Engineer: A tyrosine on one of the target's helices lies among acidic side chains, with the antibody's heavy-chain loops gathered around it. The target is a RidA family protein from an unclassified Streptomyces.

Its sequence: MSGVRRISTGAPWEEAFGYSRAVELPNGLVLVAGCTSVINGEIAAGDPYEQTVNSFNVAFAALEQLGLGRDDVVRTRMYITHARDVDDVGRAHKELFDSVRPAASMIIVSGFVDPSLVVEVEVEAYREASES

The starting antibody Fv: VH: EVQLVESGGGLIQPGGSLRLSCAASGLTYDNYHDSWVRQAPGKGLEWVSVIRILGSTDYADSVKGRFTISRDNSKNTLYLQMNSLRAEDTAVYYCARKKFSIFSWGQGTLVTVSS VL: DIQMTQSPSSLSASVGDRVTITCQASQDIDRYLNWYQQKPGKAPKLLIYDATTLHTGVPSRFSGSGSGTDFTFTISSLQPEDIATYYCQQSVSGRITFGQGTRLEIK

A model of the two together, with the target as the first chain:
């Protein structure tokens, strides 16, 4: 696709399942694949607050490869396995994004690939065009 | 591993103030959940306060409004400002640092509140 | 807050005995349960985290089981150096709480 920029981290799942870590469209929309609490290829299964922080940091690292950051985020989705964790996950989200205020969703799901993971996040960002 | 050393304990009269410090060694750039936990003589462990990875704080009801937790990352030091001290605040105060599921503990500093 | 109810409050046993301590949470805490040993005048020492995982350097006679609300700590063969008070602790959120402790003595 002409004008589409794709980010790969070299992770084995990207090759095995045929996906990119992030995709930037010509119109400036950036989509980041789902992120979980994985640090240096290993699961860092902390509490729900910690997993939320770690998961968003993975997403931010992908945005940095495109020259973008947290301030460019316009949409977040938080998938959680337990309703009891809403407040801790929401607290982490507010602390990360209170100055940005993206459109956000929190959704309860039945689980993730590894049972120690209790949070997964998706991020959409937007590259603003320069005004002239 | 992280080494934690508390200081600032002592004898104080009711209504007084103290500031506890907890110096951490083995510094990394990462922030942690940092907590104060106290233990009155002959009693169990009682959580006092937390400062979370991104800086939000929380307090036990028994200390809310009187105690303030803070952290100086440039000095890798955790603080507990204790105001309006009461006899029931007498305890050994521990700092504890959480990395994932594991807490590291200091050796404690004794605070005695007595007339 | 999540209350942790620990049982028994005290226990006497002989060297070589199997010792069992239980801990119940007032609500589901999944696996976020730690066990500590505390000797007089010392800070708590982490033995088991995430309900079942032995901390580095902890002897294999210590074990933990359970999830959700009901947890068990076991010493398979009590040794003289195991005299201490034992605590369970939940860490599902930043407002951590402890069981009231179990004082373990040798008969």
């Amino acid at each position: 696709m002409s004008g589409v920029r794709r980010i790969s981290t070299g992770a084995p799942w990207e090759e095995a399942f045929g996906y990119s870590r992030a995709v930037e469209l010509p119109n400036g929309l950036v989509l980041v694949a789902g992120c979980t609490s994985v640090i240096n290829g290993e699961i860092a299964a902390g509490d729900p607050y910690e997993q939320t922080v770690n998961s968003f940091n993975v997403a931010f690292a992908a945005l940095e490869q495109l020259g973008l950051g947290r301030d460019d985020v316009v949409r977040t989705r938080m998938y959680i396995t337990h309703a009891r964790d809403v407040d801790d996950v929401g607290r982490a989200h507010k602390e990360l994004f209170d100055s940005v205020r993206p459109a956000a969703s929190m959704i309860i799901v039945s689980g993730f690939v590894d049972p120690s993971l209790v949070v997964e996040v998706e991020v959409e960002a937007y590259r603003e065009a320069s005004e002239s | 591993e992280v080494q934690l050393v508390e200081s600032g304990g002592g004898l104080i009269q009711p209504g007084g103030s103290l500031r506890l410090s907890c110096a951490a060694s083995g510094l990394t750039y990462d922030n942690y959940h940092d907590s104060w936990v106290r233990q009155a003589p002959g009693k169990g462990l009682e959580w006092v306060s937390v400062i979370r990875i991104l800086g939000s704080t929380d307090y036990a009801d028994s200390v809310k409004g009187r105690f303030t937790i803070s952290r100086d990352n440039s000095k890798n030091t955790l603080y507990l400002q204790m105001n309006s001290l009461r006899a029931e605040d007498t305890a050994v105060y521990y700092c504890a640092r959480k990395k994932f599921s594991i807490f590291s503990w200091g050796q404690g500093t004794l605070v005695t509140v007595s007339s | 807050d999540i209350q942790m109810t620990q049982s028994p409050s005290s226990l006497s046993a002989s060297v070589g005995d199997r010792v069992t301590i239980t801990c119940q949470a007032s609500q589901d805490i999944d696996r976020y349960l730690n066990w500590y040993q505390q000797k007089p005048g010392k800070a708590p020492k982490l033995l088991i985290y995430d309900a079942t995982t032995l901390h580095t350097g902890v002897p294999s006679r210590f074990s933990g089981s359970g999830s959700g609300t009901d947890f068990t700590f076991t010493i398979s063969s009590l040794q003289p150096e195991d005299i201490a008070t034992y605590y369970c602790q939940q860490s599902v959120s930043g407002r951590i709480t402890f069981g009231q402790g179990t004082r373990l003595e040798i008969k």

What holds them together?

Analyst: Every structure and binding outcome here is computed; none is measured. HC and LC mark the antibody's heavy and light chains, numbered sequentially along each. The tyrosine is target Tyr49, contacted by HC His33, Arg52, Ile53 and Leu54. HC Lys98 forms salt bridges with target Asp47 and Glu50, and LC Asp28 pairs with target Arg84. Each candidate is compared with the parent sequence, the best design so far.

Engineer: Does HC H33F send binding up, down or leave it flat?

Analyst: Sharply down, in the prediction. HC His33, in CDR-H1, hydrogen-bonds to target Asp47 and rests against Tyr49 and Glu50. With phenylalanine, no reliable binding arrangement emerges. Its ring cannot donate that bond, which may matter beside acidic groups.

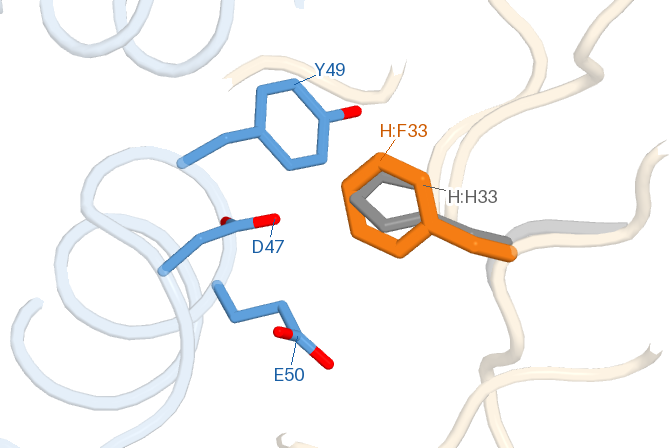
HC H33F beside target Asp47, Tyr49 and Glu50, with the old side chain gray, the new one orange and target residues blue. Here and below, any dashes link polar atoms that lie close in one sampled model; the text goes by what most predictions agree on, which may be fewer bonds.

Engineer: Assume LC S91E is introduced. Is binding predicted to drop?

Analyst: Yes, steeply. LC Ser91, in CDR-L3, only grazes target Asp47, and the mutant cannot be placed with confidence. A longer, negative side chain plausibly repels that aspartate.

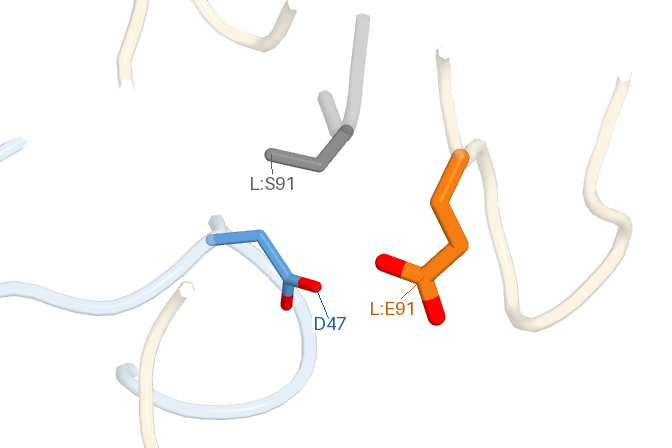
LC S91E near target Asp47.

Engineer: Good or bad for binding: HC L54V with LC D28W and Y32M?

Analyst: Very bad, as modelled. HC Leu54, in CDR-H2, nestles against target Val53, Glu95 and Leu96 while its backbone bonds to Tyr49. In CDR-L1, LC Asp28 supplies the Arg84 salt bridge, and LC Tyr32 covers target Gly46, Asp47 and Pro48. This candidate has no dependable pose. It shortens a hydrophobic side chain, removes a charge and loses a ring, so blame cannot be assigned.

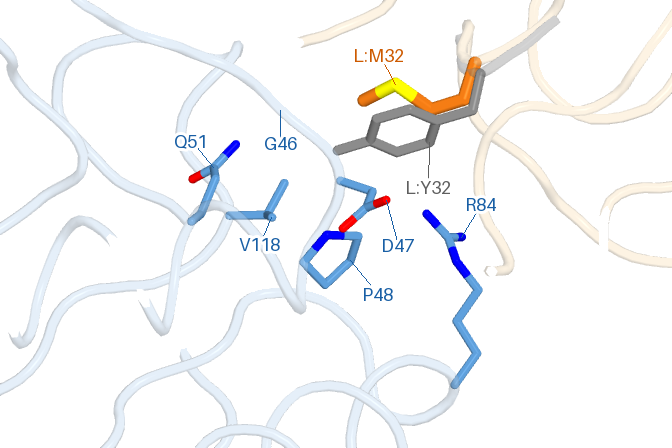
LC Y32M laid onto the parent's pose, near target Gly46, Asp47 and Pro48.

Engineer: Up, down or flat for HC S56F?

Analyst: Predicted binding falls a long way. HC Ser56, in CDR-H2, sits against target Arg91 and hydrogen-bonds to Glu95. The mutant's placement is uncertain, but a bulky ring without a hydroxyl seems ill suited to these charged neighbours.

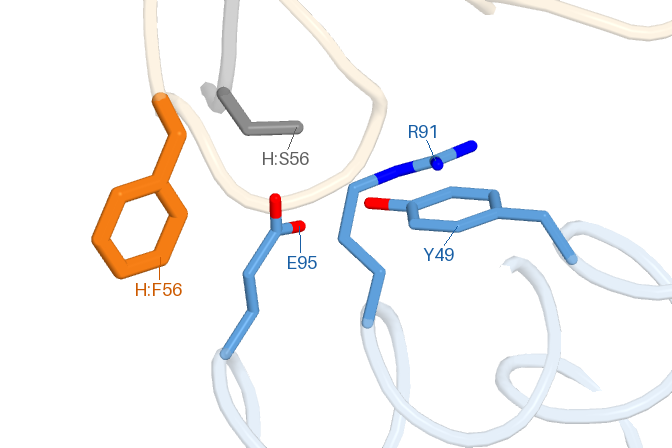
HC S56F with target Tyr49, Arg91 and Glu95.

Engineer: Suppose we take HC L54F alone. Should binding weaken?

Analyst: Yes, it is predicted to weaken greatly, with no convincing complex. Phenylalanine is hydrophobic too, so the likely problem is shape: its rigid ring may not fit where leucine meets target Val53 and Leu96.

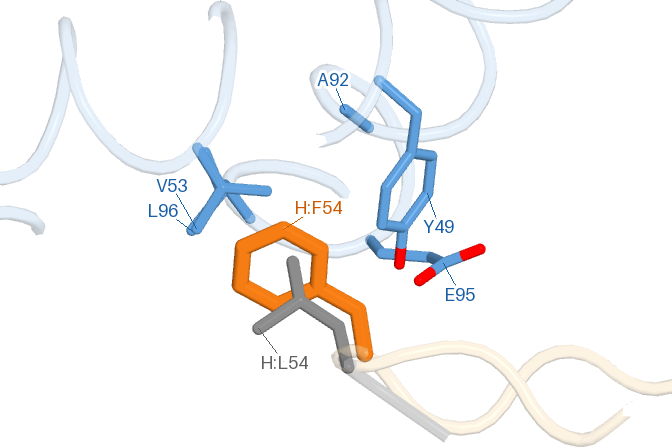
HC L54F laid onto the parent's pose, near target Val53, Glu95 and Leu96.

Engineer: Is HC S56D good or bad?

Analyst: Very bad for predicted binding, and the pose is again unresolved. Aspartate could attract target Arg91, but it replaces serine's hydrogen bond to Glu95 with a probable charge repulsion. The parent sequence is still the starting one.

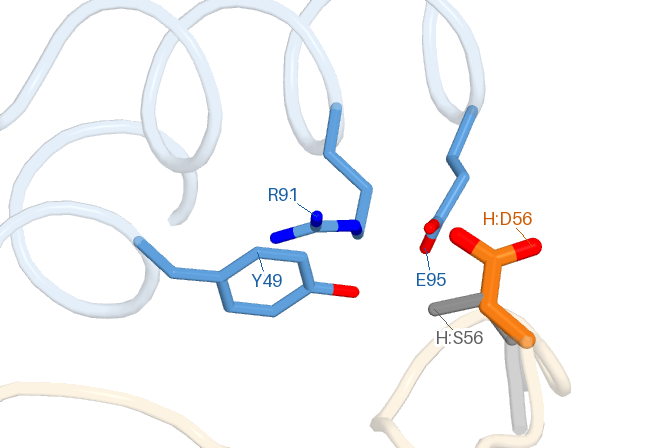
HC S56D laid onto the parent's pose, with target Tyr49, Arg91 and Glu95.

Engineer: Which way does LC Y32F move binding?

Analyst: Up, by prediction. The tyrosine hydrogen-bonds to the backbone of target Gly46. Phenylalanine gives that up, keeps contact with Asp47 and Pro48, and reaches Val118, while LC Asp30 gains contact with target His82. Ring packing appears to matter more here than the hydroxyl. This becomes the parent sequence.

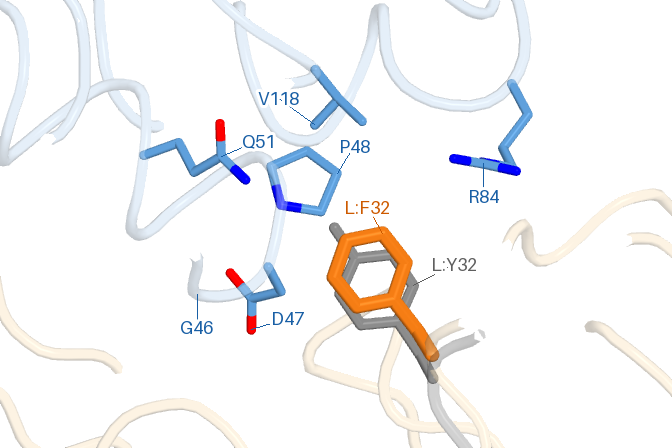
LC Y32F with target Gly46, Asp47, Pro48 and Val118.

Engineer: Assume HC F100Q is added. Is a drop expected?

Analyst: No, binding is predicted to stay about level. HC Phe100, in CDR-H3, lies against target Ile39, Ala44 and Gly46. Glutamine retains only Ala44 among these, but the backbone hydrogen bond to target Glu50 survives, suggesting the ring is dispensable. The parent sequence keeps phenylalanine.

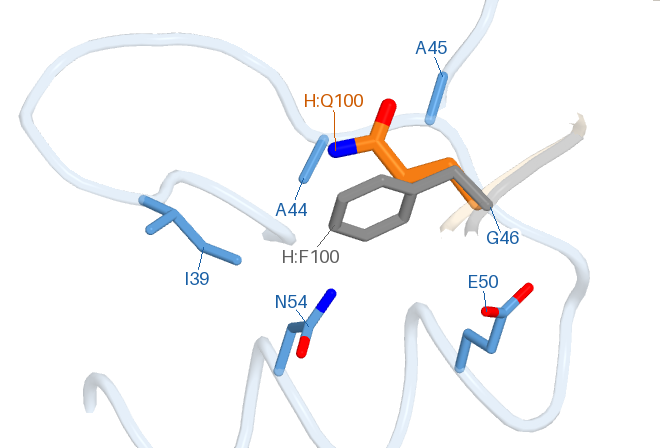
HC F100Q with target Ile39, Ala44, Gly46 and Glu50.

Engineer: Good or bad: HC H33Y?

Analyst: Good, as computed. Tyrosine preserves histidine's hydrogen bond to target Asp47 and its contacts with Tyr49 and Glu50, and also presses against Asp47. Given the phenylalanine result, this position seems to need a ring that can donate a hydrogen bond. The mutation joins the parent sequence.

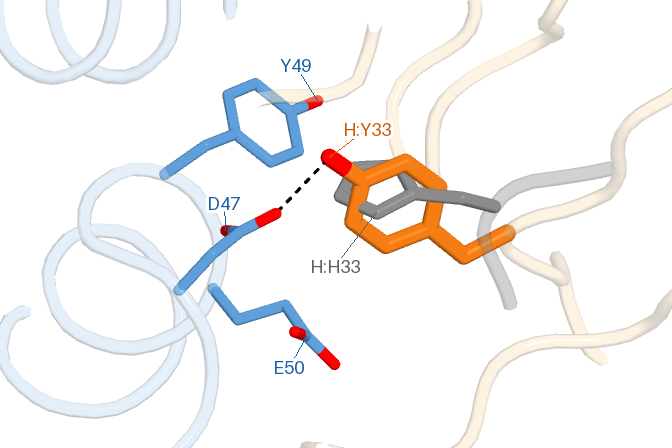
HC H33Y with target Asp47, Tyr49 and Glu50.

Engineer: Up, down or flat for HC G55V with LC F32Y and S91N?

Analyst: Far down in the prediction. HC Gly55 only brushes target Tyr49 and Glu95, as LC Ser91 does Asp47, and the mutant has no trustworthy pose. F32Y undoes an earlier gain, while valine might strain CDR-H2 and asparagine might crowd CDR-L3. Their effects cannot be separated.

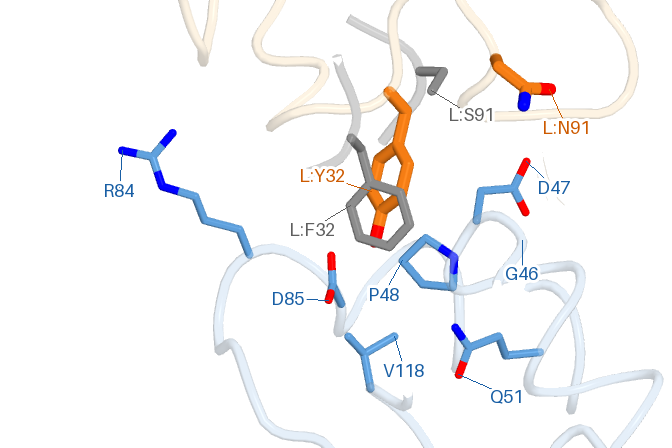
LC F32Y and S91N near target Gly46, Asp47 and Pro48.

Engineer: Suppose HC L54G, S56R and F100Y go in together. Does predicted binding fall?

Analyst: Yes, heavily, and no clear binding mode remains. Glycine removes leucine's packing against target Val53 and Leu96, arginine brings a positive charge near target Arg91, and tyrosine adds a hydroxyl near target Ile39 and Ala44. Any of them could contribute.

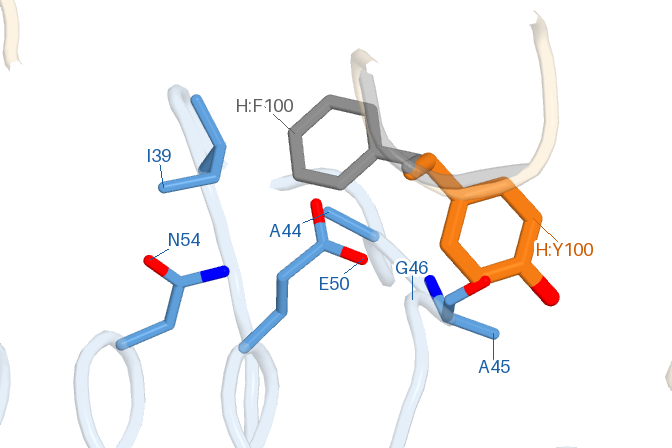
HC F100Y laid onto the parent's pose, near target Ile39, Ala44, Ala45 and Gly46.

Engineer: Is LC S93N good or bad for binding?

Analyst: Very bad, according to the prediction. LC Ser93, in CDR-L3, hardly reaches target Asp47 and Asp88. Asparagine hydrogen-bonds to target Asp88 and Arg91, and through its backbone to Asp47. LC Asp28 gains packing against target Arg84, but LC Val92 loses it, and HC Phe100 leaves target Gly46. These contacts do not explain so large a fall.

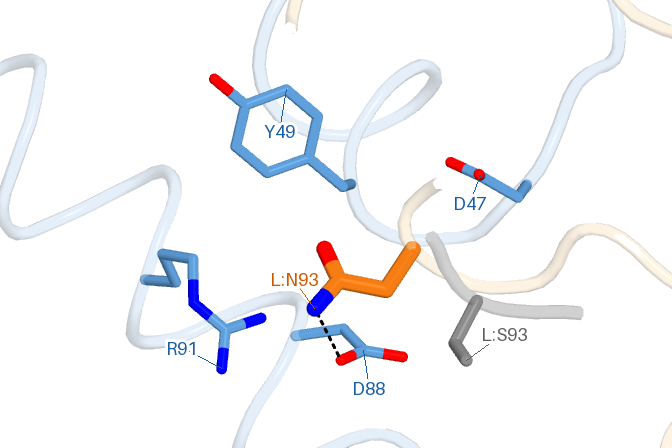
LC S93N with target Asp47, Asp88 and Arg91.

Engineer: Up, down or flat for HC R52Y with LC D30S and S93N?

Analyst: Predicted binding goes up. HC Arg52 puts a positive charge close to target Arg91; tyrosine keeps the packing on Tyr49 and Arg91 without it. LC Ser30 trades aspartate's contact with target His82 for a hydrogen bond to Arg84, while LC Asn93 now scarcely meets the target.

Target Arg91 also gains a salt bridge from HC Asp58 and a hydrogen bond from HC Ser56, and the HC Ile53 backbone bonds to target Tyr49. HC Leu54 loses target Val53, and LC Arg31 loses its bond to the target Ser116 backbone. Relieved repulsion is a plausible cause, but neither R52Y nor D30S appears alone. All three mutations enter the parent sequence.

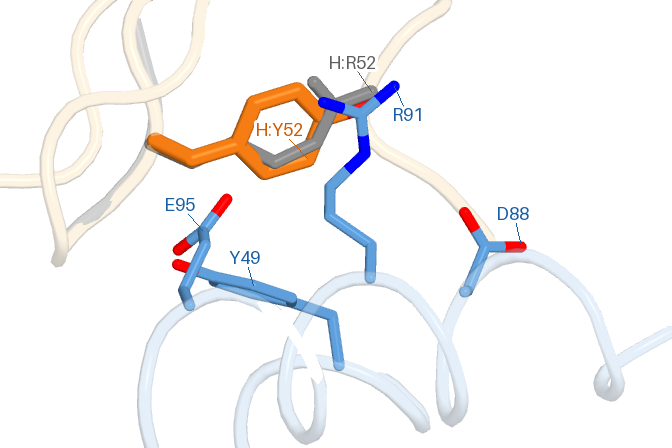
HC R52Y with target Tyr49, Asp88, Arg91 and Glu95.

Engineer: Assume LC S91T is introduced. Is binding predicted to drop?

Analyst: No, it is expected to stay much the same. Like serine, threonine only skims target Asp47, so a small, neutral side chain seems tolerated. The parent sequence stands.

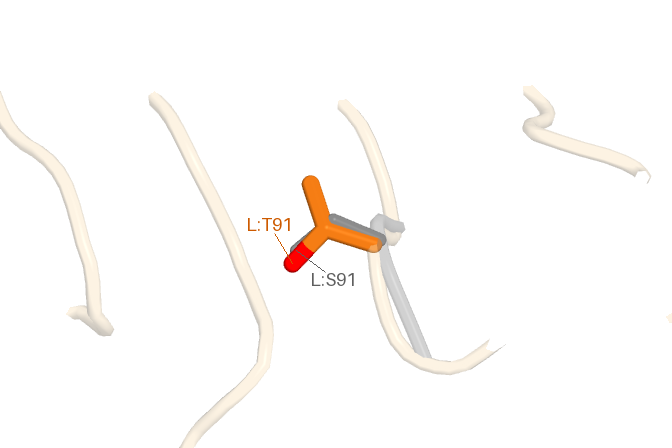
LC S91T, with no target residue close enough to be drawn.

Engineer: Which design comes out best?

Analyst: The one carrying HC H33Y and R52Y with LC D30S, Y32F and S93N. It is predicted to bind far better than the start, with a confidently modelled interface.

Its sequence: VH: EVQLVESGGGLIQPGGSLRLSCAASGLTYDNYYDSWVRQAPGKGLEWVSVIYILGSTDYADSVKGRFTISRDNSKNTLYLQMNSLRAEDTAVYYCARKKFSIFSWGQGTLVTVSS VL: DIQMTQSPSSLSASVGDRVTITCQASQDISRFLNWYQQKPGKAPKLLIYDATTLHTGVPSRFSGSGSGTDFTFTISSLQPEDIATYYCQQSVNGRITFGQGTRLEIK

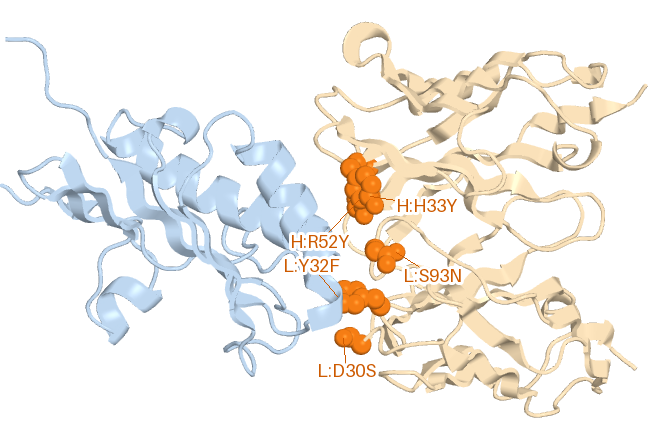
The final complex, with the target pale blue, the antibody pale orange and side chains that differ from the start as orange spheres.

Engineer: What does this target want from a binder?

Analyst: Around target Asp47, Tyr49 and Glu50, the predictions favor a hydrogen-bonding ring at HC 33, best as tyrosine, alongside the unchanged positive charge of HC Lys98. Near target Arg91, Glu95 and Leu96, they favor leucine at HC 54 and a small hydroxyl at HC 56, with HC Asp58 pairing with the arginine. Target Pro48 suits phenylalanine at LC 32, and target Arg84 is met by LC Asp28 and Ser30. The support for LC Ser30 and a neutral ring at HC 52 comes only from their combination with LC Asn93. HC 100 tolerates glutamine.

They disfavor phenylalanine at HC 33, 54 or 56, and acids at HC 56 or LC 91, where target carboxylates lie close. Extra hydrogen bonds are no guarantee of better predicted binding: LC Asn93 makes them when introduced alone, yet is carried forward only in a design where it stays at the margin.